# Fitting a nanobody to a RelE/ParE family toxin

The surface this nanobody covers is largely helical, with a neighbouring strand, and mixes hydrophobic side chains with asparagines and lysines. It belongs to a bacterial RelE/ParE family toxin from a type II toxin-antitoxin system.

Target sequence: MAYKIEWDIRAYRELKEINNKDAVRILNAVNKLYKQPYVSGEPLEGKFKGKYRMRVGDYRVIYWVKEDEKTVYIISVGHRKDIYR

Starting nanobody: EVQLVESGGGLVEAGGSLRLSCVASGLIHNLLVMAWFRQVPGQEREFVSHIILILGITYYADSVKGRFTISRDNAKNAMYLQMNELKPDDTAVYYCAATEEVPDNMEKPSNWSFWGQGTQVTVSS

Predicted complex (target, then binder):
């Protein structure tokens, strides 16, 4: 069963600030989460426990899997040096 | 299943305008990009324009730049092609296409997963 992909407004705004080439790479990678969101990303610890991280080149995508809604919710997108601030 | 339905084709004199529409329905939540292609009988499908749905980023074939404008209405799951300054060479069947991954080569028809049935545009001299 496939998951829907939804974007938090903050993540959407962050994506729009990224150059078009890298933004397209991120979109393609995020869209593949619809089948295997638990396998494609790494579970996070600490204050981000319960969330997942996916790497796309120099960028990181933080997401939450809302299993009861079959939805992958994209929380943030940012350069690897900035994503954890 | 994704269905794409084109409309807005017709007969128009050279220099005139038409607006094409494509409405997507079905399992459309993961569509990332939509495009217009056109085909003259006996020729391969030719890329016209595409739009990356979430970002609104557009791209045009050189032959239509400045005359055609692609746009989308995400609330209606629709894509549009405003065609101005039409020429007889623009006569073709126009196809809507869509896919769930932005392809490396967007001009190659085989990289597009879903297709409409086409709408005829005829531009007379």
């Amino acid at each position: 069963m496939a998951y829907k992909i939804e974007w938090d407004i903050r993540a959407y705004r962050e994506l729009k600030e990224i150059n078009n080439k890298d933004a397209v790479r991120i979109l393609n990678a995020v869209n593949k989460l619809y089948k295997q969101p638990y396998v494609s990303g790494e579970p996070l610890e600490g204050k981000f426990k319960g969330k997942y991280r996916m790497r796309v080149g120099d960028y990181r995508v933080i997401y939450w899997v809302k299993e009861d809604e079959k939805t992958v919710y994209i929380i943030s997108v940012g350069h690897r040096k900035d994503i954890y601030r | 299943e994704v269905q794409l339905v084109e409309s807005g084709g017709g007969l128009v004199e050279a220099g005139g305008s038409l607006r094409l529409s494509c409405v997507a329905s079905g399992l459309i939540h993961n569509l990332l990009v939509m495009a217009w292609f056109r085909q003259v009988p006996g020729q391969e499908r030719e890329f016209v324009s595409h739009i990356i749905l979430i970002l609104g980023i557009t791209y045009y074939a050189d032959s239509v730049k400045g005359r055609f404008t692609i746009s989308r209405d995400n609330a209606k799951n629709a894509m549009y092609l405003q065609m101005n300054e039409l020429k007889p060479d623009d006569t073709a069947v126009y196809y809507c296409a869509a896919t769930e991954e932005v392809p490396d080569n967007m001009e190659k028809p085989s990289n597009w997963s879903f297709w409409g049935q086409g709408t005829q545009v005829t531009v007379s001299s």

Residues are numbered sequentially along each chain, not by an antibody scheme. All mutations are in the binder, whose three binding loops are CDR1, CDR2 and CDR3. Every structure and every effect of a sequence change is computed, not measured.

## Round 1

Q: How does predicted affinity change with V102I?

A: It rises. In CDR3, valine lies against target V24 and makes a backbone hydrogen bond to target N28. Isoleucine keeps both contacts and also reaches target L27, although binder E101 loosens from target N28. The extra carbon probably fills this hydrophobic patch better. This becomes the running best.

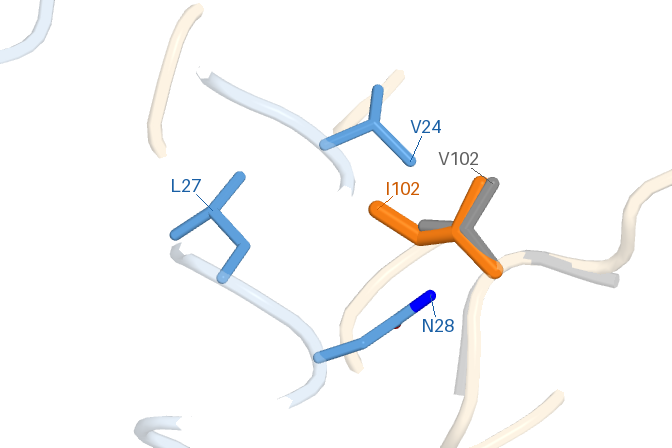
V102I beside target V24, L27 and N28, with the old side chain gray, the new one orange and target residues blue. The close-ups each come from a single predicted structure, whose polar contacts are dashed; the discussion ignores those that don't recur across predictions.

## Round 2

Q: Would N30L be worth keeping for predicted binding?

A: Not especially; the prediction hardly moves. Either CDR1 residue rests against target Y34 and makes a backbone hydrogen bond to target N31, so the asparagine amide seems dispensable. The running best keeps N30.

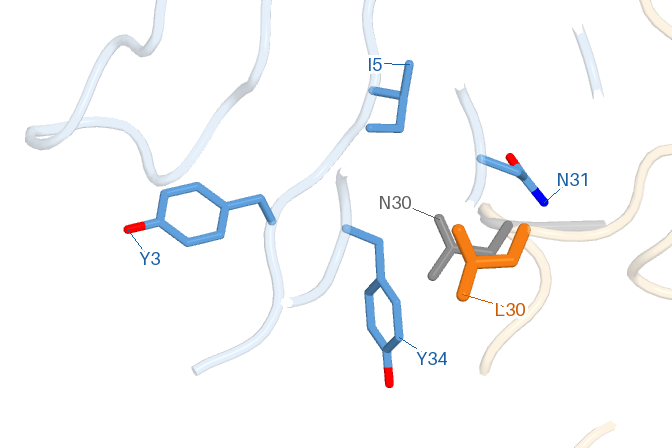
N30L with target Y3, I5, N31 and Y34.

## Round 3

Q: Should L32R be considered a gain-of-binding mutation?

A: No, it is predicted to lose binding heavily. This CDR1 leucine sits against target L27 and N31, and with arginine the binder cannot be placed reliably. A long, charged side chain probably suits that partly hydrophobic spot poorly. Leucine stays.

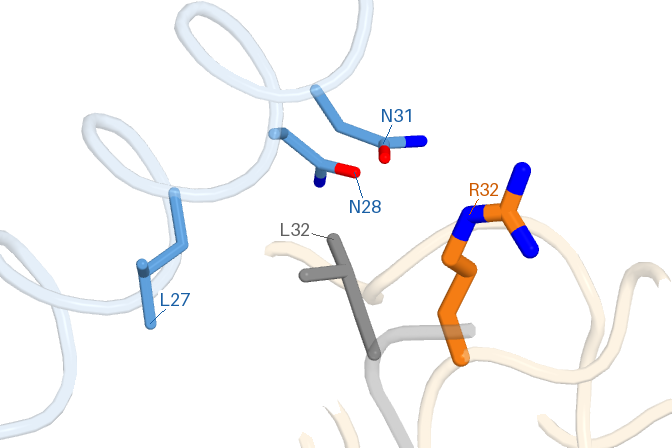
L32R with target L27, N28 and N31.

## Round 4

Q: If you tried I102M, what would you anticipate for binding?

A: A steep predicted decline. Isoleucine contacts target V24, L27 and N28, whereas methionine yields no dependable complex. Both are hydrophobic, so shape may matter: valine and isoleucine branch near the backbone, while methionine is long and flexible. The mutation is dropped.

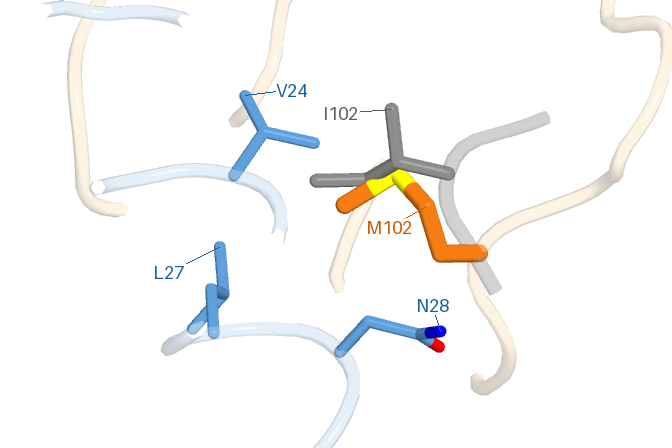
I102M with target V24, L27 and N28.

## Round 5

Q: How do L32V and E101P alter recognition of the target?

A: Predicted recognition worsens sharply. Binder L32 meets target L27 and N31, while E101 only grazes target N28 and K32; the mutant's placement is uncertain. Valine may be too short, or proline may distort CDR3. Neither is kept.

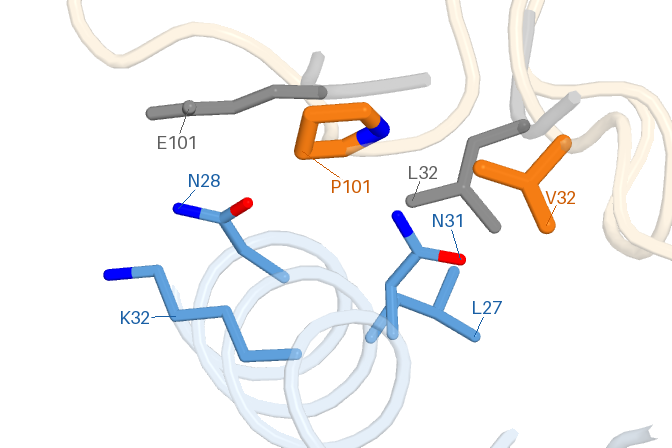
L32V and E101P with target L27, N28, N31 and K32.

## Round 6

Q: Can you explain the effect of N30L with I54M on recognition?

A: Predicted recognition improves. Binder position 30 keeps its contacts. In CDR2, methionine retains isoleucine's contacts with target W7, Y12 and L27, adds target L15, and restores the starting design's backbone hydrogen bond to target Y12. Since N30L alone is neutral, I54M probably supplies the gain, perhaps by flexing into this aromatic and aliphatic patch. Both join the running best.

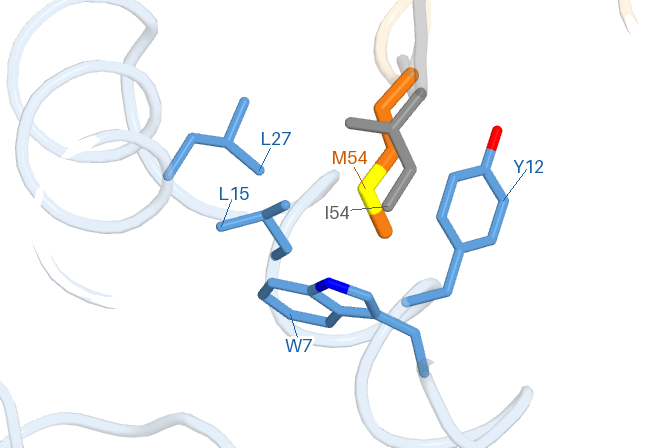
I54M with target W7, Y12, L15 and L27.

## Round 7

Q: What happens to predicted affinity with L32I and L55I?

A: It falls a long way. Both leucines touch target L27, with L32 also meeting target N31 and L55, in CDR2, target L15. No trustworthy arrangement emerges for the mutant. Size is conserved, so the shifted branching may spoil the fit at either site. Both leucines stay.

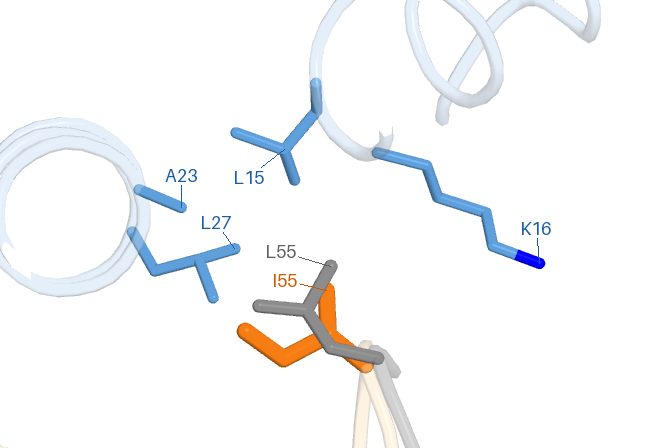
L55I with target L15, K16, A23 and L27.

## Round 8

Q: Would L30I, L32I, I52V and I57L be worth adopting together?

A: No, predicted binding declines greatly. Binder positions 30, 32 and 57 keep their partners, and 52 remains marginal. Binder I102 loses target L27, while L55 gains target A23 and E101 forms a salt bridge with target K32. These contacts do not explain so large a drop.

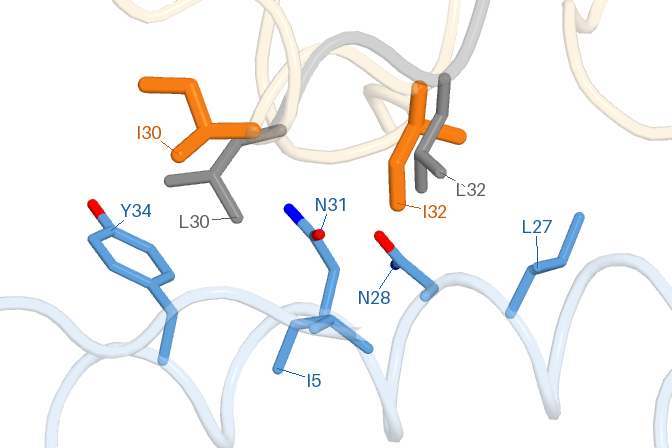
L32I and L30I with target I5, L27, N28, N31 and Y34.

## Round 9

Q: Do L30F, I57V, E101G and I102V make a gain-of-binding variant?

A: No, the predicted loss is large. F30 gives up target Y34 and the hydrogen bond to target N31. V57 and G101 only brush target N20 and N28, respectively, and V102 no longer reaches target L27. Looser contact across all three loops is a plausible cause. The set is discarded.

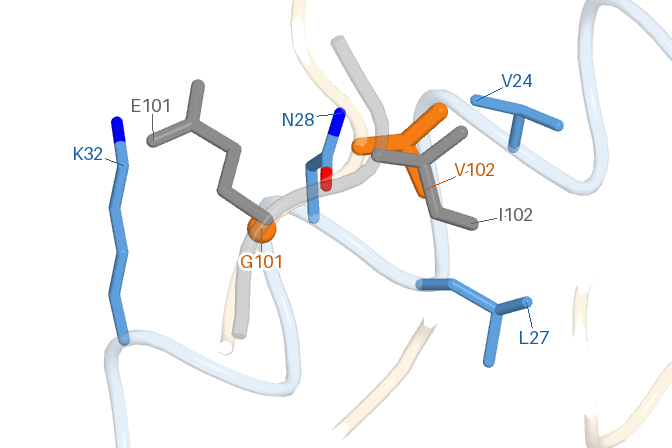
I102V and E101G with target V24, L27, N28 and K32.

## Round 10

Q: What would you expect from L30M with I102T?

A: A large decline in modelled binding. M30 loses target Y34 and the smaller, polar T102 loses target L27, though both keep their backbone hydrogen bonds. Binder L32 also loses target N31. New contacts from binder I52 and L55 to target V24 and A23 apparently cannot compensate. The running best stands.

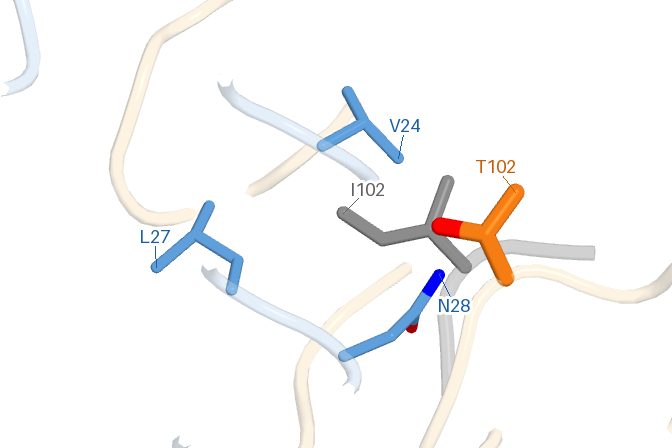
I102T with target V24, L27 and N28.

## Round 11

Q: How do L30E, L32T, I57V and E101M change recognition?

A: It is predicted to worsen greatly. E30 loses the hydrogen bond to target N31, T32 loses target L27, and V57 withdraws from target N20, although M101 adds target K32. Replacing two leucines with polar residues may contribute. None is carried forward.

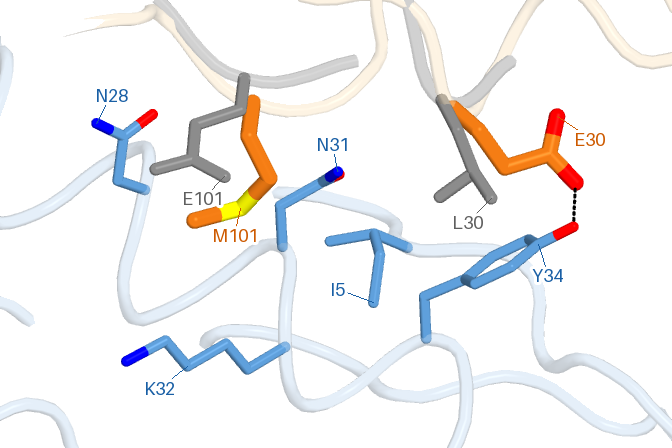
L30E and E101M with target I5, N28, N31, K32 and Y34.

## Round 12

Q: Could you help me understand how H29S, T99A, E100L and P103K affect recognition?

A: Predicted recognition improves. In CDR1, S29 stays against target K4 and adds a hydrogen bond to the backbone of target I5, plausibly because a small hydroxyl can approach the strand closely. In CDR3, L100 keeps the backbone hydrogen bond to target N31, while positions 99 and 103 make no lasting contact. Binder L55 gains target A23, but M54 loses target L15 and I102 loses target L27. No single mutation can be credited, and all four enter the running best.

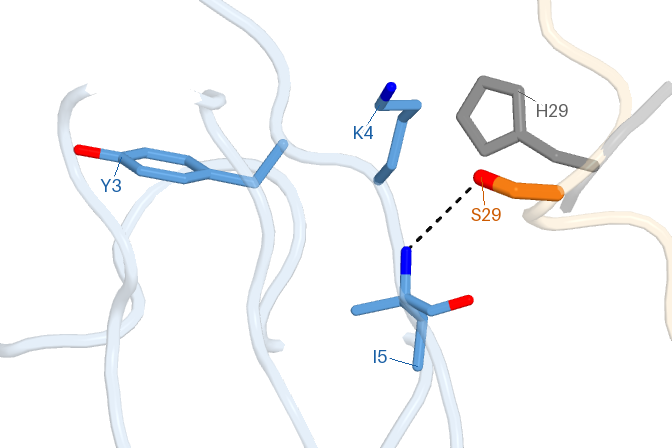
H29S with target Y3, K4 and I5.

## Round 13

Q: How does predicted affinity respond to S29R, L32N, I57T and L100K?

A: It falls sharply. R29 trades serine's contacts for a salt bridge with target E6, and N32 only skims the target helix where leucine sits snugly. T57 hydrogen-bonds to target N20, and K100 keeps its backbone bond. The new polar interactions seem unable to replace what is lost, and the set is dropped.

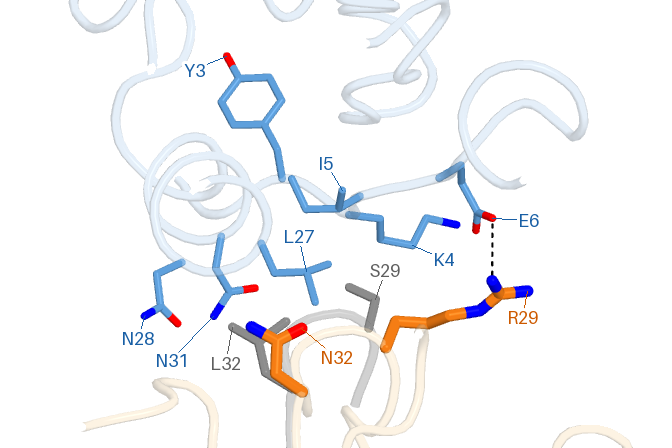
L32N and S29R with target K4, I5, E6, L27, N28 and N31.

## Round 14

Q: Would binder mutations L27E, I28T, P109V and W112Y be worth keeping?

A: Yes, predicted binding improves. Binder L27 only grazes target A2, and none of the four new CDR1 and CDR3 residues touches the target consistently. Binder I102 regains target L27, while L32 loses target N28. The contacts offer no clear explanation, though loop shape could be involved. All four pass into the running best.

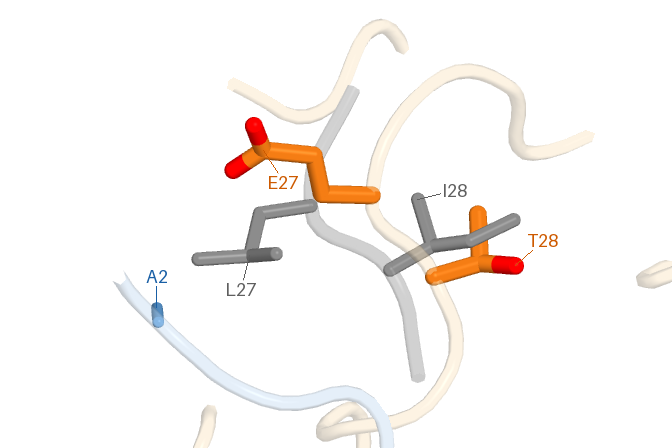
Binder L27E and I28T with target A2.

## Round 15

Q: Does K108L count as a gain-of-binding mutation?

A: No, it is predicted to be neutral. Neither residue at this CDR3 position makes a stable target contact, which may be why removing the charge matters little. K108 stays.

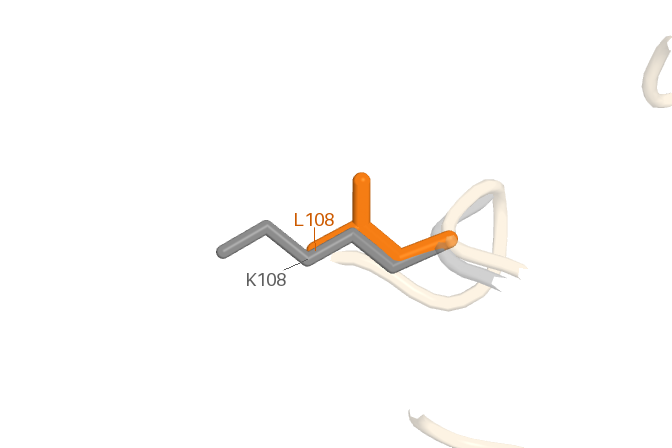
K108L, with no target residue near enough to draw.

## Round 16

Q: What would you anticipate from L32Y, M54I, L55V and I57V?

A: A severe predicted decline. The existing residues together cover target W7, Y12, L15, N20, A23, L27 and N31, and the mutant has no reliable binding geometry. Tyrosine may crowd the helix while the shorter CDR2 residues leave gaps. The running best is unchanged.

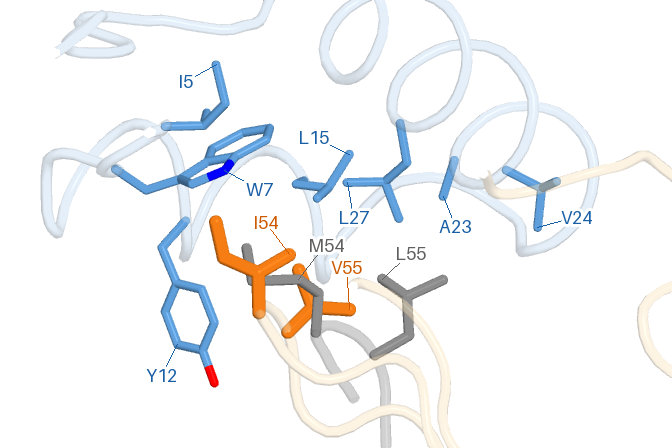
M54I and L55V with target W7, Y12, L15, A23 and L27.

## Round 17

Q: How does S110E alter recognition?

A: Predicted recognition is essentially unchanged. This CDR3 position has no persistent target partner before or after, so the added charge probably has little to act on. S110 is retained.

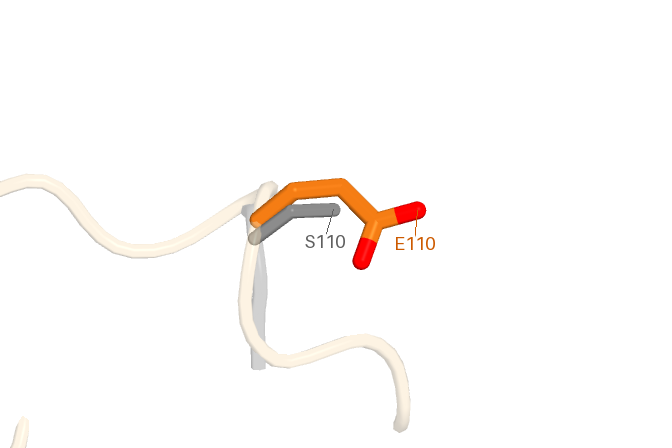
S110E, with no target residue close enough to show.

## Round 18

Q: Can you explain what L30I with L32F does to recognition?

A: Predicted recognition suffers badly. I30 keeps target Y34 but loses target I5 and N31, including the hydrogen bond, and binder S29 loses its bond to target I5. F32 still meets target L27 and N31. Altered branching or added bulk may displace CDR1. Neither mutation is kept.

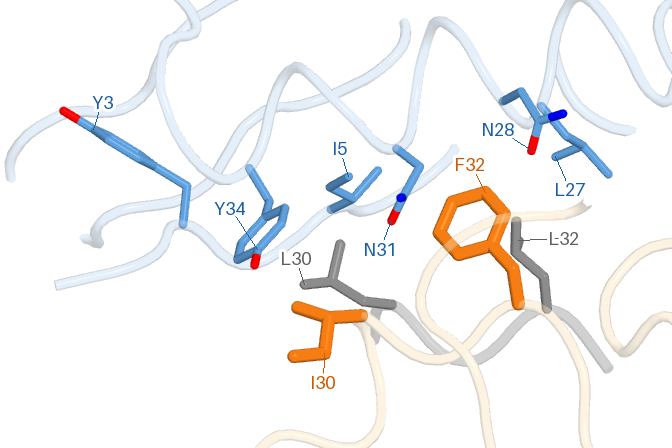
L30I and L32F with target I5, L27, N31 and Y34.

## Round 19

Q: What change in predicted affinity follows L32V, I52V, L55Y and L100I?

A: It drops steeply. Beforehand, binder L32 and L55 both lie against target L27, I52 is peripheral, and L100 hydrogen-bonds to target N31. The mutant cannot be positioned with confidence, so a gap at 32 or crowding at 55 is only a guess. The set is discarded.

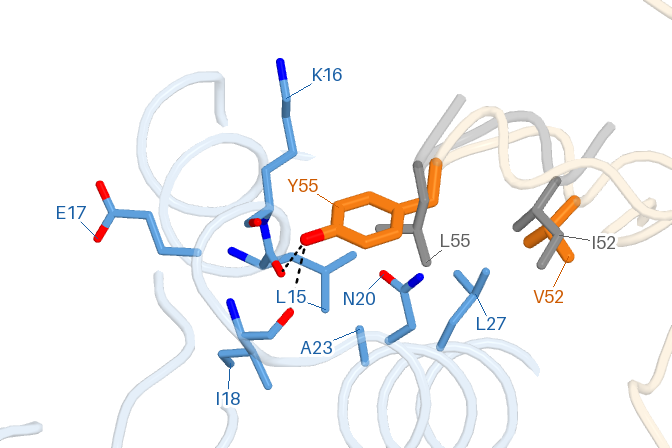
L55Y and I52V with target L15, K16, N20, A23 and L27.

## What the target wants

The overall best is the round 14 design, with a confidently modelled interface and far better predicted binding than the start. It carries L27E, I28T, H29S, N30L, I54M, T99A, E100L, V102I, P103K, P109V and W112Y.

Final sequence: EVQLVESGGGLVEAGGSLRLSCVASGETSLLLVMAWFRQVPGQEREFVSHIILMLGITYYADSVKGRFTISRDNAKNAMYLQMNELKPDDTAVYYCAAALEIKDNMEKVSNYSFWGQGTQVTVSS

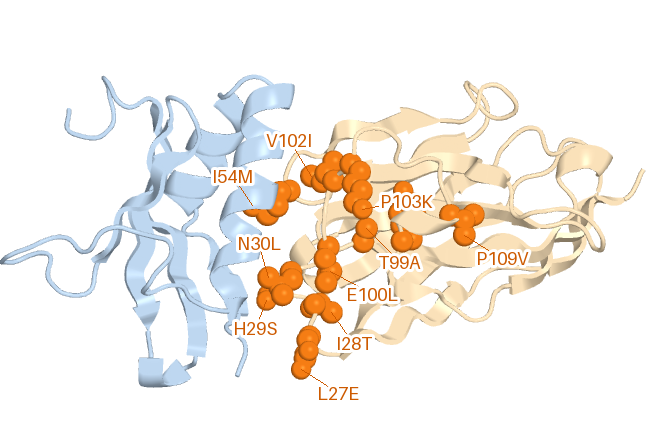
The final complex, with the target pale blue, the binder pale orange and side chains that differ from the start as orange spheres.

The predictions favor well-fitted hydrophobic side chains around target L27, supplied by binder L32, M54, L55 and I102. Flexible methionine suits position 54, beside target W7 and Y12, whereas position 102 prefers isoleucine to valine and strongly disfavors methionine. At the edge, binder I57 rests against target N20.

The favored design also holds hydrogen bonds involving backbone atoms: binder S29 to target I5, M54 to target Y12, I102 to target N28, and both L30 and L100 to target N31. Position 30 accepts asparagine or leucine, and single changes away from the interface, at 108 and 110, make little predicted difference.

The predictions argue against replacing binder L32, L55 or I57, even with similar residues. Every design that does so fares far worse, although only L32R is tested alone. They also discourage giving up close hydrophobic contact in exchange for a new salt bridge.